Designing a minibinder against a PepSY-like beta-lactamase inhibitor

The target is a PepSY-like beta-lactamase inhibitor from Chitinophaga.

Target sequence: MKKHLRLPRFTKRILPLALLATFWMTKAMAAPDERLLSQFNHAFPGAEYIRWTEDQGFDIVSFTWNDTPCRIWYDKDGVLVYSLRYRQESELPLKVQLAINRKYNEKHVEGFVELTNRSGITYEVMLSDDKKYFMISATAYGDVSLKYTLRKQE

Starting binder sequence: MKIKAELEFEDGSTYPLDIDEPKDDKELFEVIEEAKEIFDKVVKENPDVKDEKELFKKLIDYYQEKDPSSKNANYFFFLWILARAYVKMRQ

The predicted pose of the binder on its target:
Amino acid sequence: MKKHLRLPRFTKRILPLALLATFWMTKAMAAPDERLLSQFNHAFPGAEYIRWTEDQGFDIVSFTWNDTPCRIWYDKDGVLVYSLRYRQESELPLKVQLAINRKYNEKHVEGFVELTNRSGITYEVMLSDDKKYFMISATAYGDVSLKYTLRKQE
Amino acid sequence: MKIKAELEFEDGSTYPLDIDEPKDDKELFEVIEEAKEIFDKVVKENPDVKDEKELFKKLIDYYQEKDPSSKNANYFFFLWILARAYVKMRQ
Repeated sequence: MKKHLRLPRFTKRILPLALLATFWMTKAMAAPDERLLSQFNHAFPGAEYIRWTEDQGFDIVSFTWNDTPCRIWYDKDGVLVYSLRYRQESELPLKVQLAINRKYNEKHVEGFVELTNRSGITYEVMLSDDKKYFMISATAYGDVSLKYTLRKQE
Repeated sequence: MKIKAELEFEDGSTYPLDIDEPKDDKELFEVIEEAKEIFDKVVKENPDVKDEKELFKKLIDYYQEKDPSSKNANYFFFLWILARAYVKMRQ
């Protein structure tokens, strides 16, 4: 029997991630300019496990803030372009949860990601039952759309 | 253990893939980094793709052709998230 009894908080046991980060240093570890670093530290006091990388003209920061894994993309001018926040089911806004439950009665919430950009916030939610995974997208206003299902065929 | 699975998109089209049932959970950032590695390669090779569904299919194809390492449903969830974010960022 496979025992992954629980998904512990993802910030536990960071040492392996630090080793993976050192492997990436062949691209030269991106040190963001002092202005961007100051803005980040001011916006996210107490952020832990901070890793900066550079990719395709973006400065990218991965970190944990208030026990929530986050990733932010800054453009070359230091402007936040979009962000990801990896959240627990209990943190899904009630209005969104009610809209999901109305359409997907009695499905288990496997997890969700909050995406934020200039267009607003969407919630990308994975639901499951015994046979399928459901990937849905929801707005803060409770508009729910199915993007795909993944059916297990045994 | 690999399980044959089938994606069904909102337009009714389907796409087959193999997934692994999770034997061991990886840390969230490790899963994200594995997914990002595939994502970066595919985006570099397909800079003009503007559709999240088409990008997602290319990501799955690359995985199944080039990197048969064990991947579970969470891995494909994050590939979808990256494809969706990428397309939305460019809109």

All structures and binding effects described here are computed predictions, not experimental measurements.

1. What does E10->D + K23->E + F77->W do to the starting binder? The candidate underperforms in silico. In the binder's third helix, F77 lies against target V113, E124, M126 and M135. The larger tryptophan reaches target G111 and F112 but leaves E124, which may mean a poorer fit. Binder D10 gains a backbone hydrogen bond to target K147, while position 23 makes no lasting contact either way. The starting binder remains the best design so far.

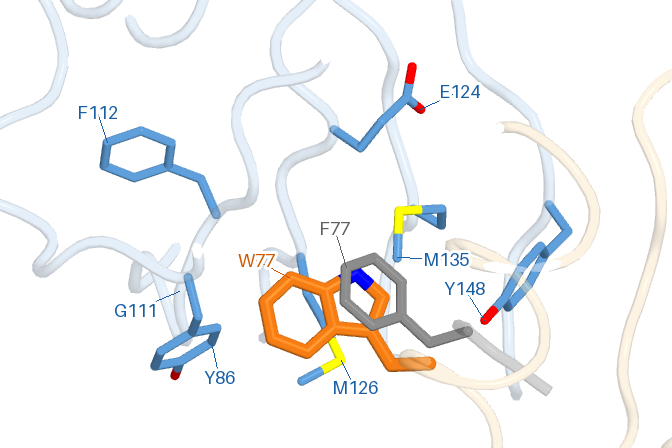
F77->W is shown near target F112, E124, M126 and M135, with the old side chain gray, the new one orange and target residues blue. The close-ups each come from a single predicted structure, whose polar contacts are dashed; the text goes by what most predictions agree on, which may be fewer bonds.

2. How does E10->D + A73->L + W80->Q fare? Computed binding goes down sharply, and the replacements are dropped. Beforehand, binder A73 rests on target Y133, and binder W80 covers target M135, K147 and Y148. The candidate has no reliably predicted position on the target, so its contacts cannot be read. Leucine might crowd the space that alanine occupies, but the cause cannot be singled out.

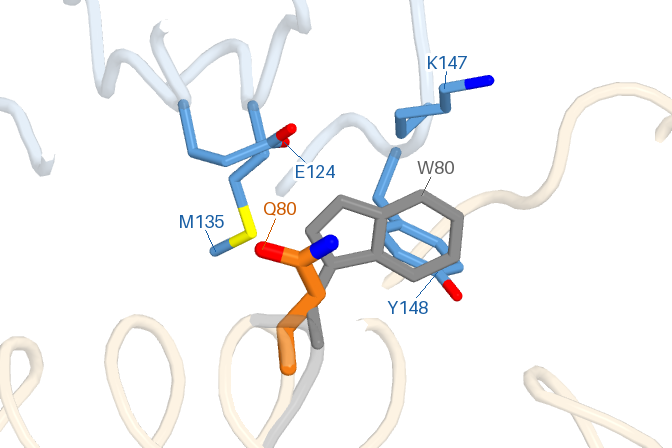
W80->Q is shown with target E124, M135, K147 and Y148.

3. What follows from A5->L + D24->R + R84->N? This candidate underperforms in silico and is set aside. Binder R84 forms a salt bridge with target E124 and a hydrogen bond with S137. Short, neutral asparagine makes neither and only grazes target L115, so the lost charge pair is a plausible cost. Binder L5 trades target L150 for K152, and loop position 24 stays clear of the target.

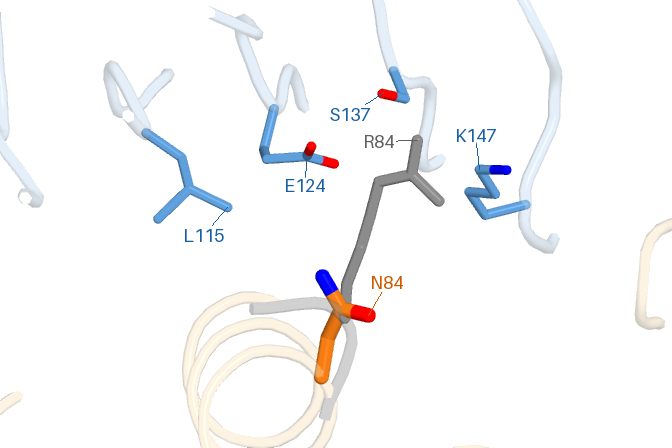
R84->N is shown with target L115, E124, S137 and K147.

4. What happens with L28->N + I81->L, in the first and third helices? Computed binding goes down, so neither is kept. Binder I81 fits against target L84, V113 and E124, whereas leucine, equal in size but branched differently, retains only E124. Polar N28 also gives up the contact that binder L28 makes with target Y86. Both changes remove hydrophobic packing, which probably explains the decline.

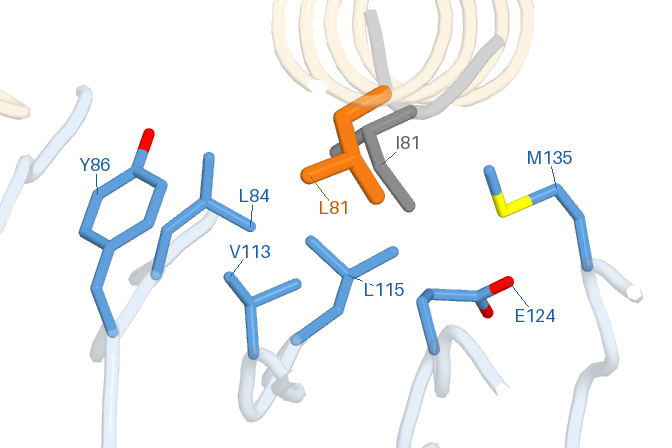
I81->L is shown with target L84, Y86, V113 and E124.

5. How do the strand replacements A5->Y + E6->I + L17->V compare? They outperform the starting binder in silico, giving a new best design so far. Binder A5 touches only target L150, but the broad tyrosine ring also reaches Y133, R151 and K152. Binder I6 gives up a salt bridge with target R151, keeps the backbone hydrogen bond to it and meets Q153. Binder V17 largely withdraws from target L150, and binder E21 gains a salt bridge with target K152. The tyrosine's wider coverage is a likely contributor.

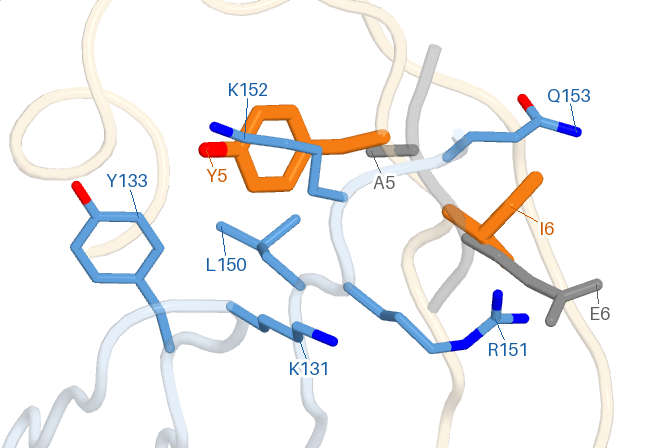
A5->Y + E6->I is shown with target Y133, L150, R151, K152 and Q153.

6. What is the effect of W80->Q + K88->E, both in the third helix? Computed binding goes up substantially, and this becomes the best design so far. Binder K88 simply leans on target Y82, while glutamate keeps that contact and hydrogen-bonds to Y82 and N117. Binder Q80 retains only target Y148 from the tryptophan's neighbors. The new hydrogen bonds may drive the gain, although the replacements are not tested separately. Glutamine at 80 is evidently tolerated here, so it is unlikely to explain candidate 2 alone.

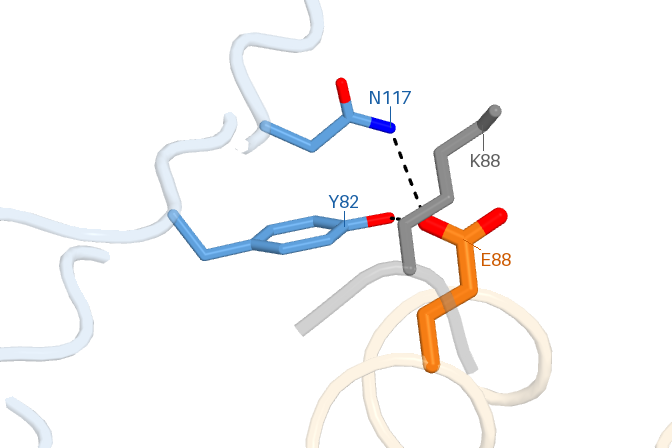
K88->E is shown with target Y82 and N117.

7. Where does E10->R + F39->K lead? The candidate underperforms heavily in silico and is discarded, with no dependable binding arrangement predicted. Binder E10 had a backbone hydrogen bond to target K147, and arginine would bring positive charge near that lysine. Binder F39 had no lasting target contact, so a lysine there might instead disturb the binder's own fold. Both explanations are conjecture.

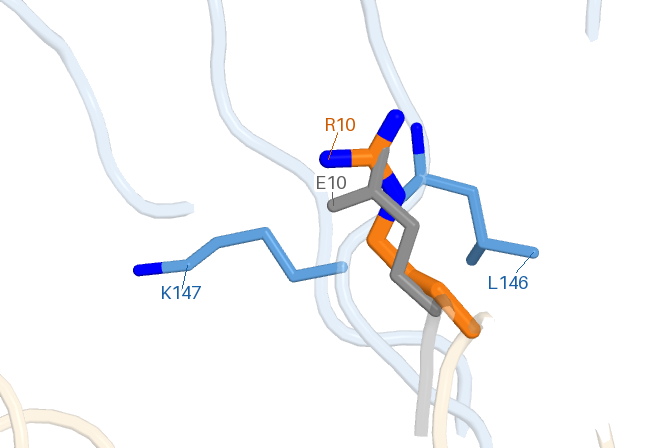
E10->R is shown with target L146 and K147.

8. What comes of E8->R + F77->W + I81->T? Computed binding goes down steeply, and the best design so far stands. Binder T81, smaller and more polar than isoleucine, loses target L84. Binder W77 adds target Y86 and a hydrogen bond to Y148 but leaves E124 and V125. Binder R8 preserves the backbone bond to target T149, though its charge may sit badly near R151. The changes at 77 and 81 echo candidates 1 and 4, suggesting that this patch is sensitive to shape.

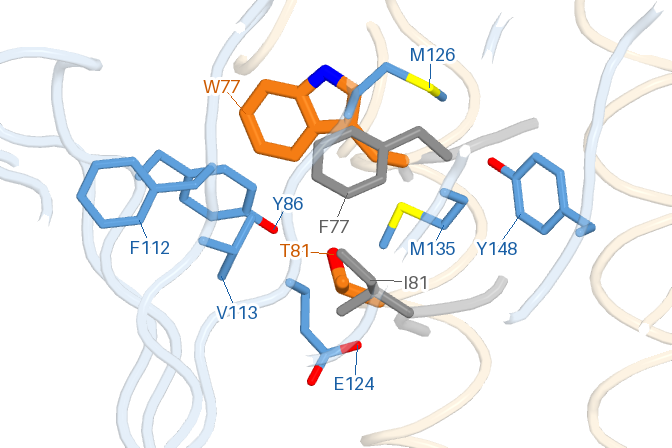
F77->W + I81->T is shown with target Y86, V113, E124, M126 and M135.

9. How does the binder respond to F29->N + F56->L + N74->A? It underperforms in silico by a wide margin, and none is retained. Binder A74 scarcely reaches target M126, which N74 lay against. Binder N29 loses an already faint contact with target P69, while binder L56 still meets target Y148. Binder I32 also leaves target Y86. These modest losses do not fully explain the drop; removing both phenylalanines may also loosen the binder's helices.

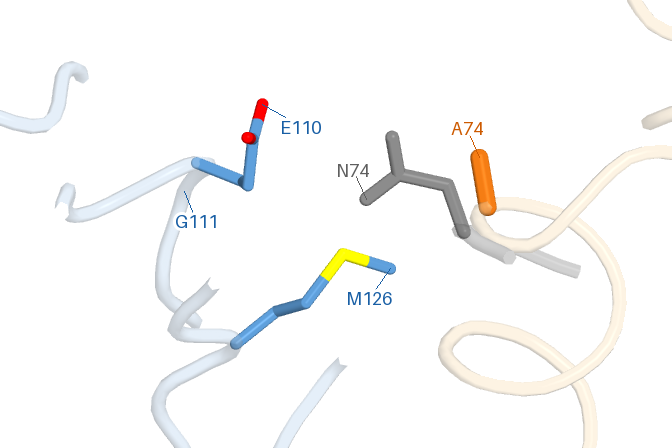
N74->A is shown with target E110, G111 and M126.

10. What does E10->D + F56->Y change? Computed binding stays about level, so the best design so far is unchanged. Binder D10 loses the backbone bond to target K147, and binder Y56 leaves target Y148, only brushing M135. Meanwhile binder E8 gains a hydrogen bond to target T149, and binder F9 settles against target Y148. These gains and losses may offset one another.

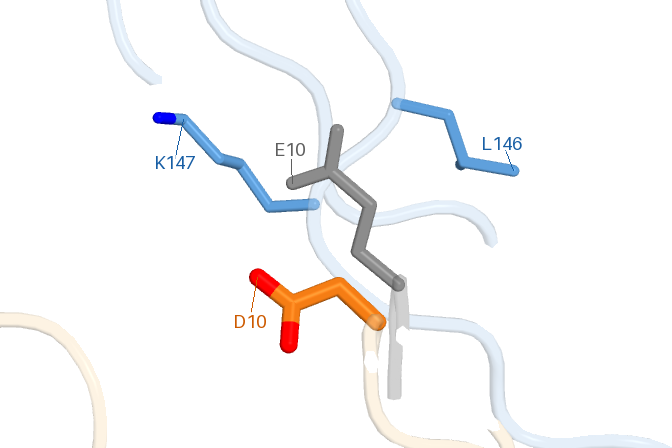
E10->D is shown with target L146 and K147.

11. What results from E10->P + N74->Y? The candidate outperforms the best design so far in silico and takes its place. Binder Y74 keeps the asparagine's contact with target M126 and extends to E110, hydrogen-bonding to both its side chain and its backbone. Tyrosine suits such a spot by pairing a nonpolar ring with a hydroxyl. In the loop, binder P10 rests against target K147 instead of bonding to its backbone, and nearby binder E8 engages target T149 and R151 with its side chain. Either replacement could contribute.

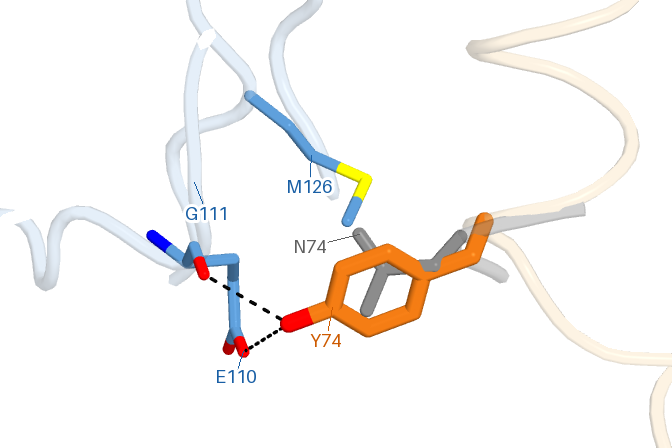
N74->Y is shown with target E110, G111 and M126.

12. How does E8->K + R84->F perform? Computed binding goes down markedly, and the pair is rejected. Binder K8 keeps the backbone bond to target T149 but forfeits the side-chain hydrogen bond there and the salt bridge with R151. Binder F84 still touches target L115 but cannot pair with E124. The binder also moves on the target. As in candidates 3 and 8, lost charge complementarity is a reasonable explanation.

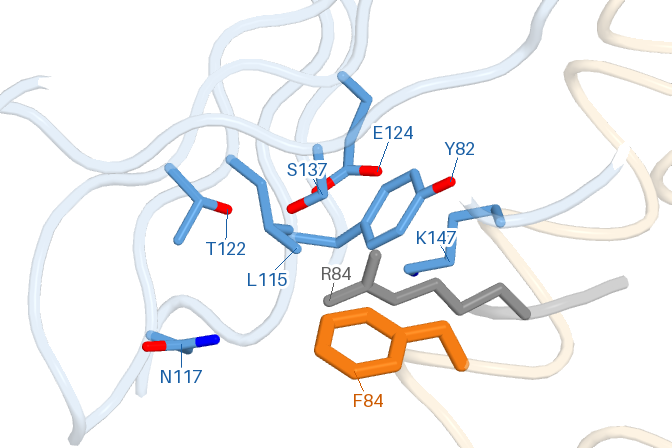
R84->F is shown with target L115, E124, S137 and K147.

13. What about K23->N + F77->R + E88->M? This candidate underperforms badly in silico and is not adopted. Binder R77 holds only target M126 and M135, losing F112, V113, E124, V125 and Y148; a charged side chain probably suits this largely nonpolar patch poorly. Binder M88 stays beside target Y82 without the hydrogen bonds to it and N117. Binder N23 loses only a marginal contact with target E110, and the binder as a whole sits differently.

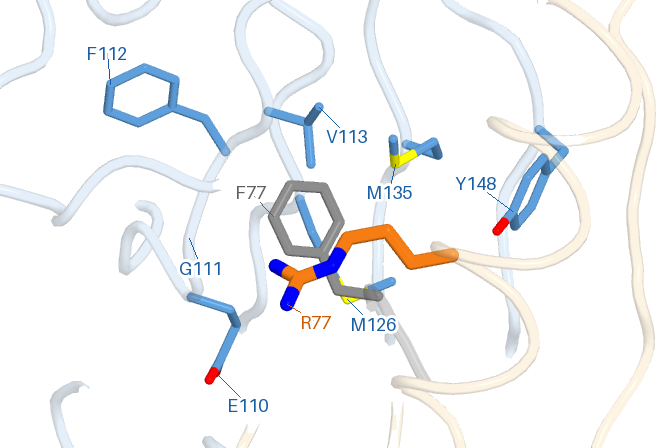
F77->R is shown with target F112, V113, M126, M135 and Y148.

14. What do Y5->H + I6->V, neighbors in the first strand, bring? Computed binding goes down, and the best design so far holds. Binder H5 keeps none of the tyrosine's contacts with target Y133, L150, R151 and K152. Binder V6 maintains the backbone bond to target R151 but leaves Q153, as does binder K4. The end of the strand seems to loosen, consistent with tyrosine helping to anchor it.

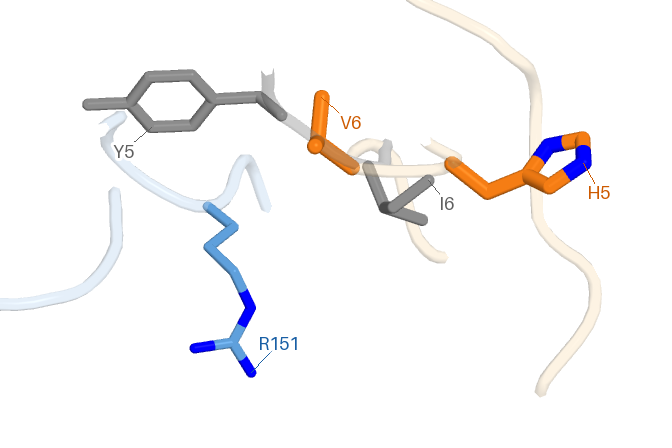
Y5->H + I6->V is shown with target R151, with the old binder overlaid on the new pose.

15. How does I3->Y + L7->F + Y74->V turn out? It underperforms in silico and is passed over. The larger strand residues find no new partners: binder Y3 still meets target K152, and binder F7 still meets target Y148 and L150. Binder V74 loses the hydrogen bonds to target E110 and hardly reaches M126, making it the likeliest cause. Hydrogen bonds from the third helix to target Y148 also disappear.

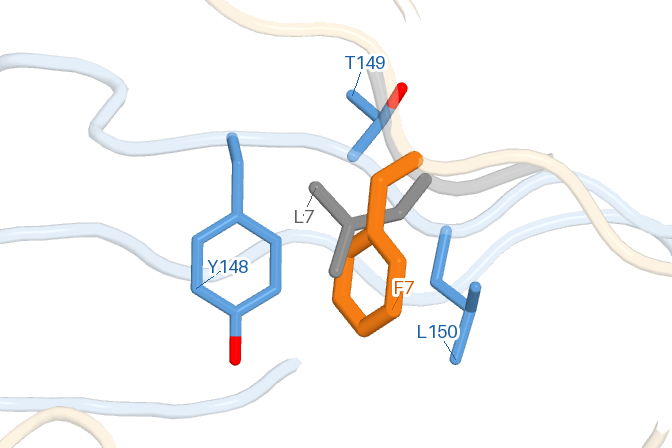
L7->F is shown with target Y148, T149 and L150, with the old binder overlaid on the new pose.

16. What is the outcome of A73->P + Y74->F? Computed binding goes down, and both are left behind. Binder P73 keeps the alanine's neighbors, target M126 and Y133. Binder F74 still lies against target E110 and M126 and adds target F10, but without a hydroxyl it loses the hydrogen bonds to E110. This suggests that the hydroxyl matters, although the proline and lost salt bridges to target R51 and K152 could also count.

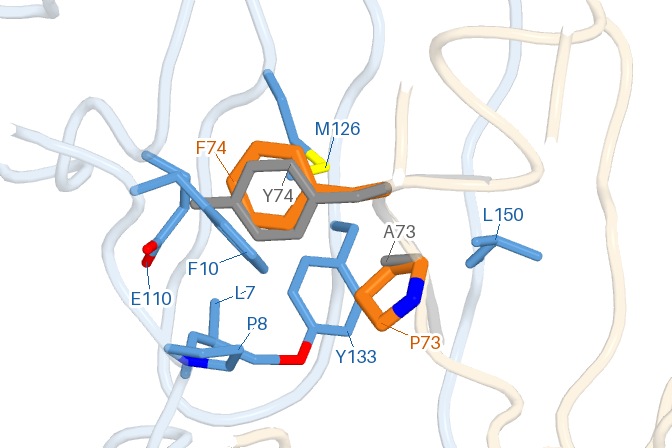
A73->P + Y74->F is shown with target F10, E110, M126 and Y133, with the old binder overlaid on the new pose.

17. What does E33->R + I81->E + A85->V produce? The candidate underperforms severely in silico and is not carried forward. Binder R33 loses the salt bridge to target R51. Binder E81 abandons target L84, V113 and E124 for L20, and binder V85 keeps target W73 but loses Y82. The binder is displaced, plausibly because position 81 would put a negative charge among hydrophobic residues and beside target E124.

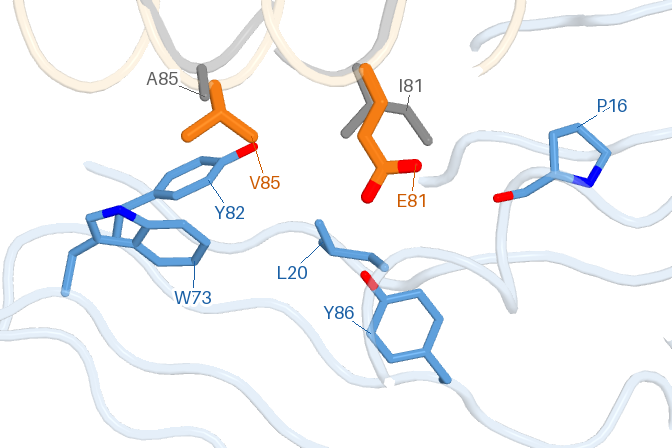
I81->E + A85->V is shown with target L20, W73, Y82 and Y86, with the old binder overlaid on the new pose.

18. How does Y74->S + E88->A compare? Computed binding goes down a long way, so neither is kept. Binder S74 has a hydroxyl but appears too short to reach target E110, and it only skims M126. Binder A88 still touches target Y82 but cannot hydrogen-bond to it or N117. Binder Q80 also releases target K147. The result supports a role for these polar contacts without separating their shares.

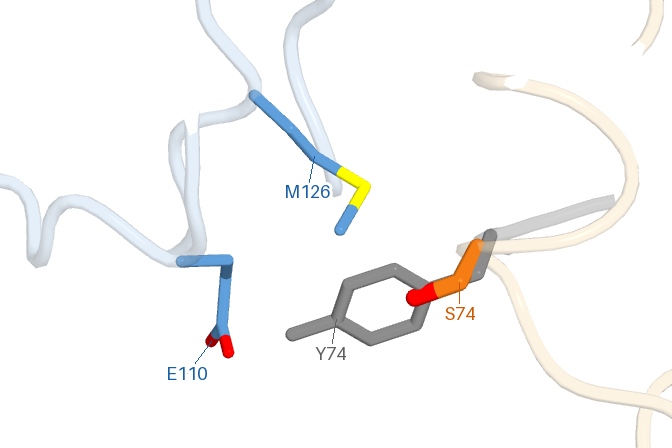
Y74->S is shown with target E110 and M126.

The best design overall is candidate 11, which carries A5->Y + E6->I + E10->P + L17->V + N74->Y + W80->Q + K88->E. It far outperforms the starting binder in silico, and its interface is predicted with confidence.

Final binder sequence: MKIKYILEFPDGSTYPVDIDEPKDDKELFEVIEEAKEIFDKVVKENPDVKDEKELFKKLIDYYQEKDPSSKNAYYFFFLQILARAYVEMRQ

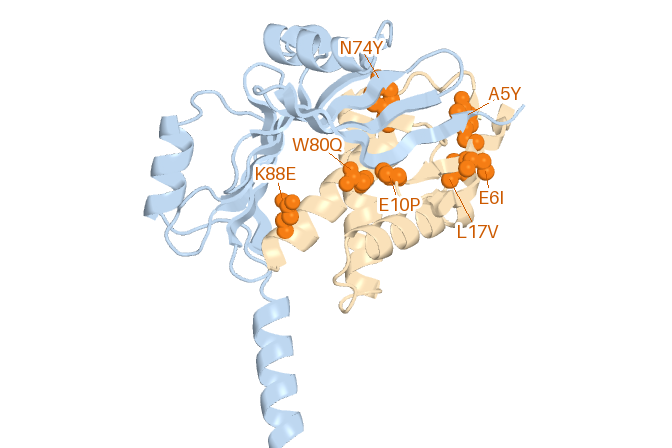
The final complex is shown with the target pale blue, the binder pale orange and the side chains that differ from the start as orange spheres.

The predictions favor a binder that pairs one strand with target T149 to Q153 and lays a helix across the target's sheet. On the binder strand, they favor tyrosine at 5 to cover target Y133 and L150 to K152, a hydrophobic residue at 7 and glutamate at 8 beside target R151. On the helix, they favor phenylalanine at 77 and isoleucine at 81 for the patch formed by target L84, V113, M126 and M135. Around that patch, they favor polar groups with enough reach: binder Y74 for target E110, binder R84 for target E124, and binder E88 for target Y82 and N117. Binder E33 adds a salt bridge to target R51.

The predictions disfavor charge or altered shape at binder positions 77 and 81, positive charge at 8 and 33, and side chains at 74, 84 and 88 that cannot make those polar contacts. Because every candidate combines replacements, these preferences are inferred from patterns and are firmest where several candidates agree.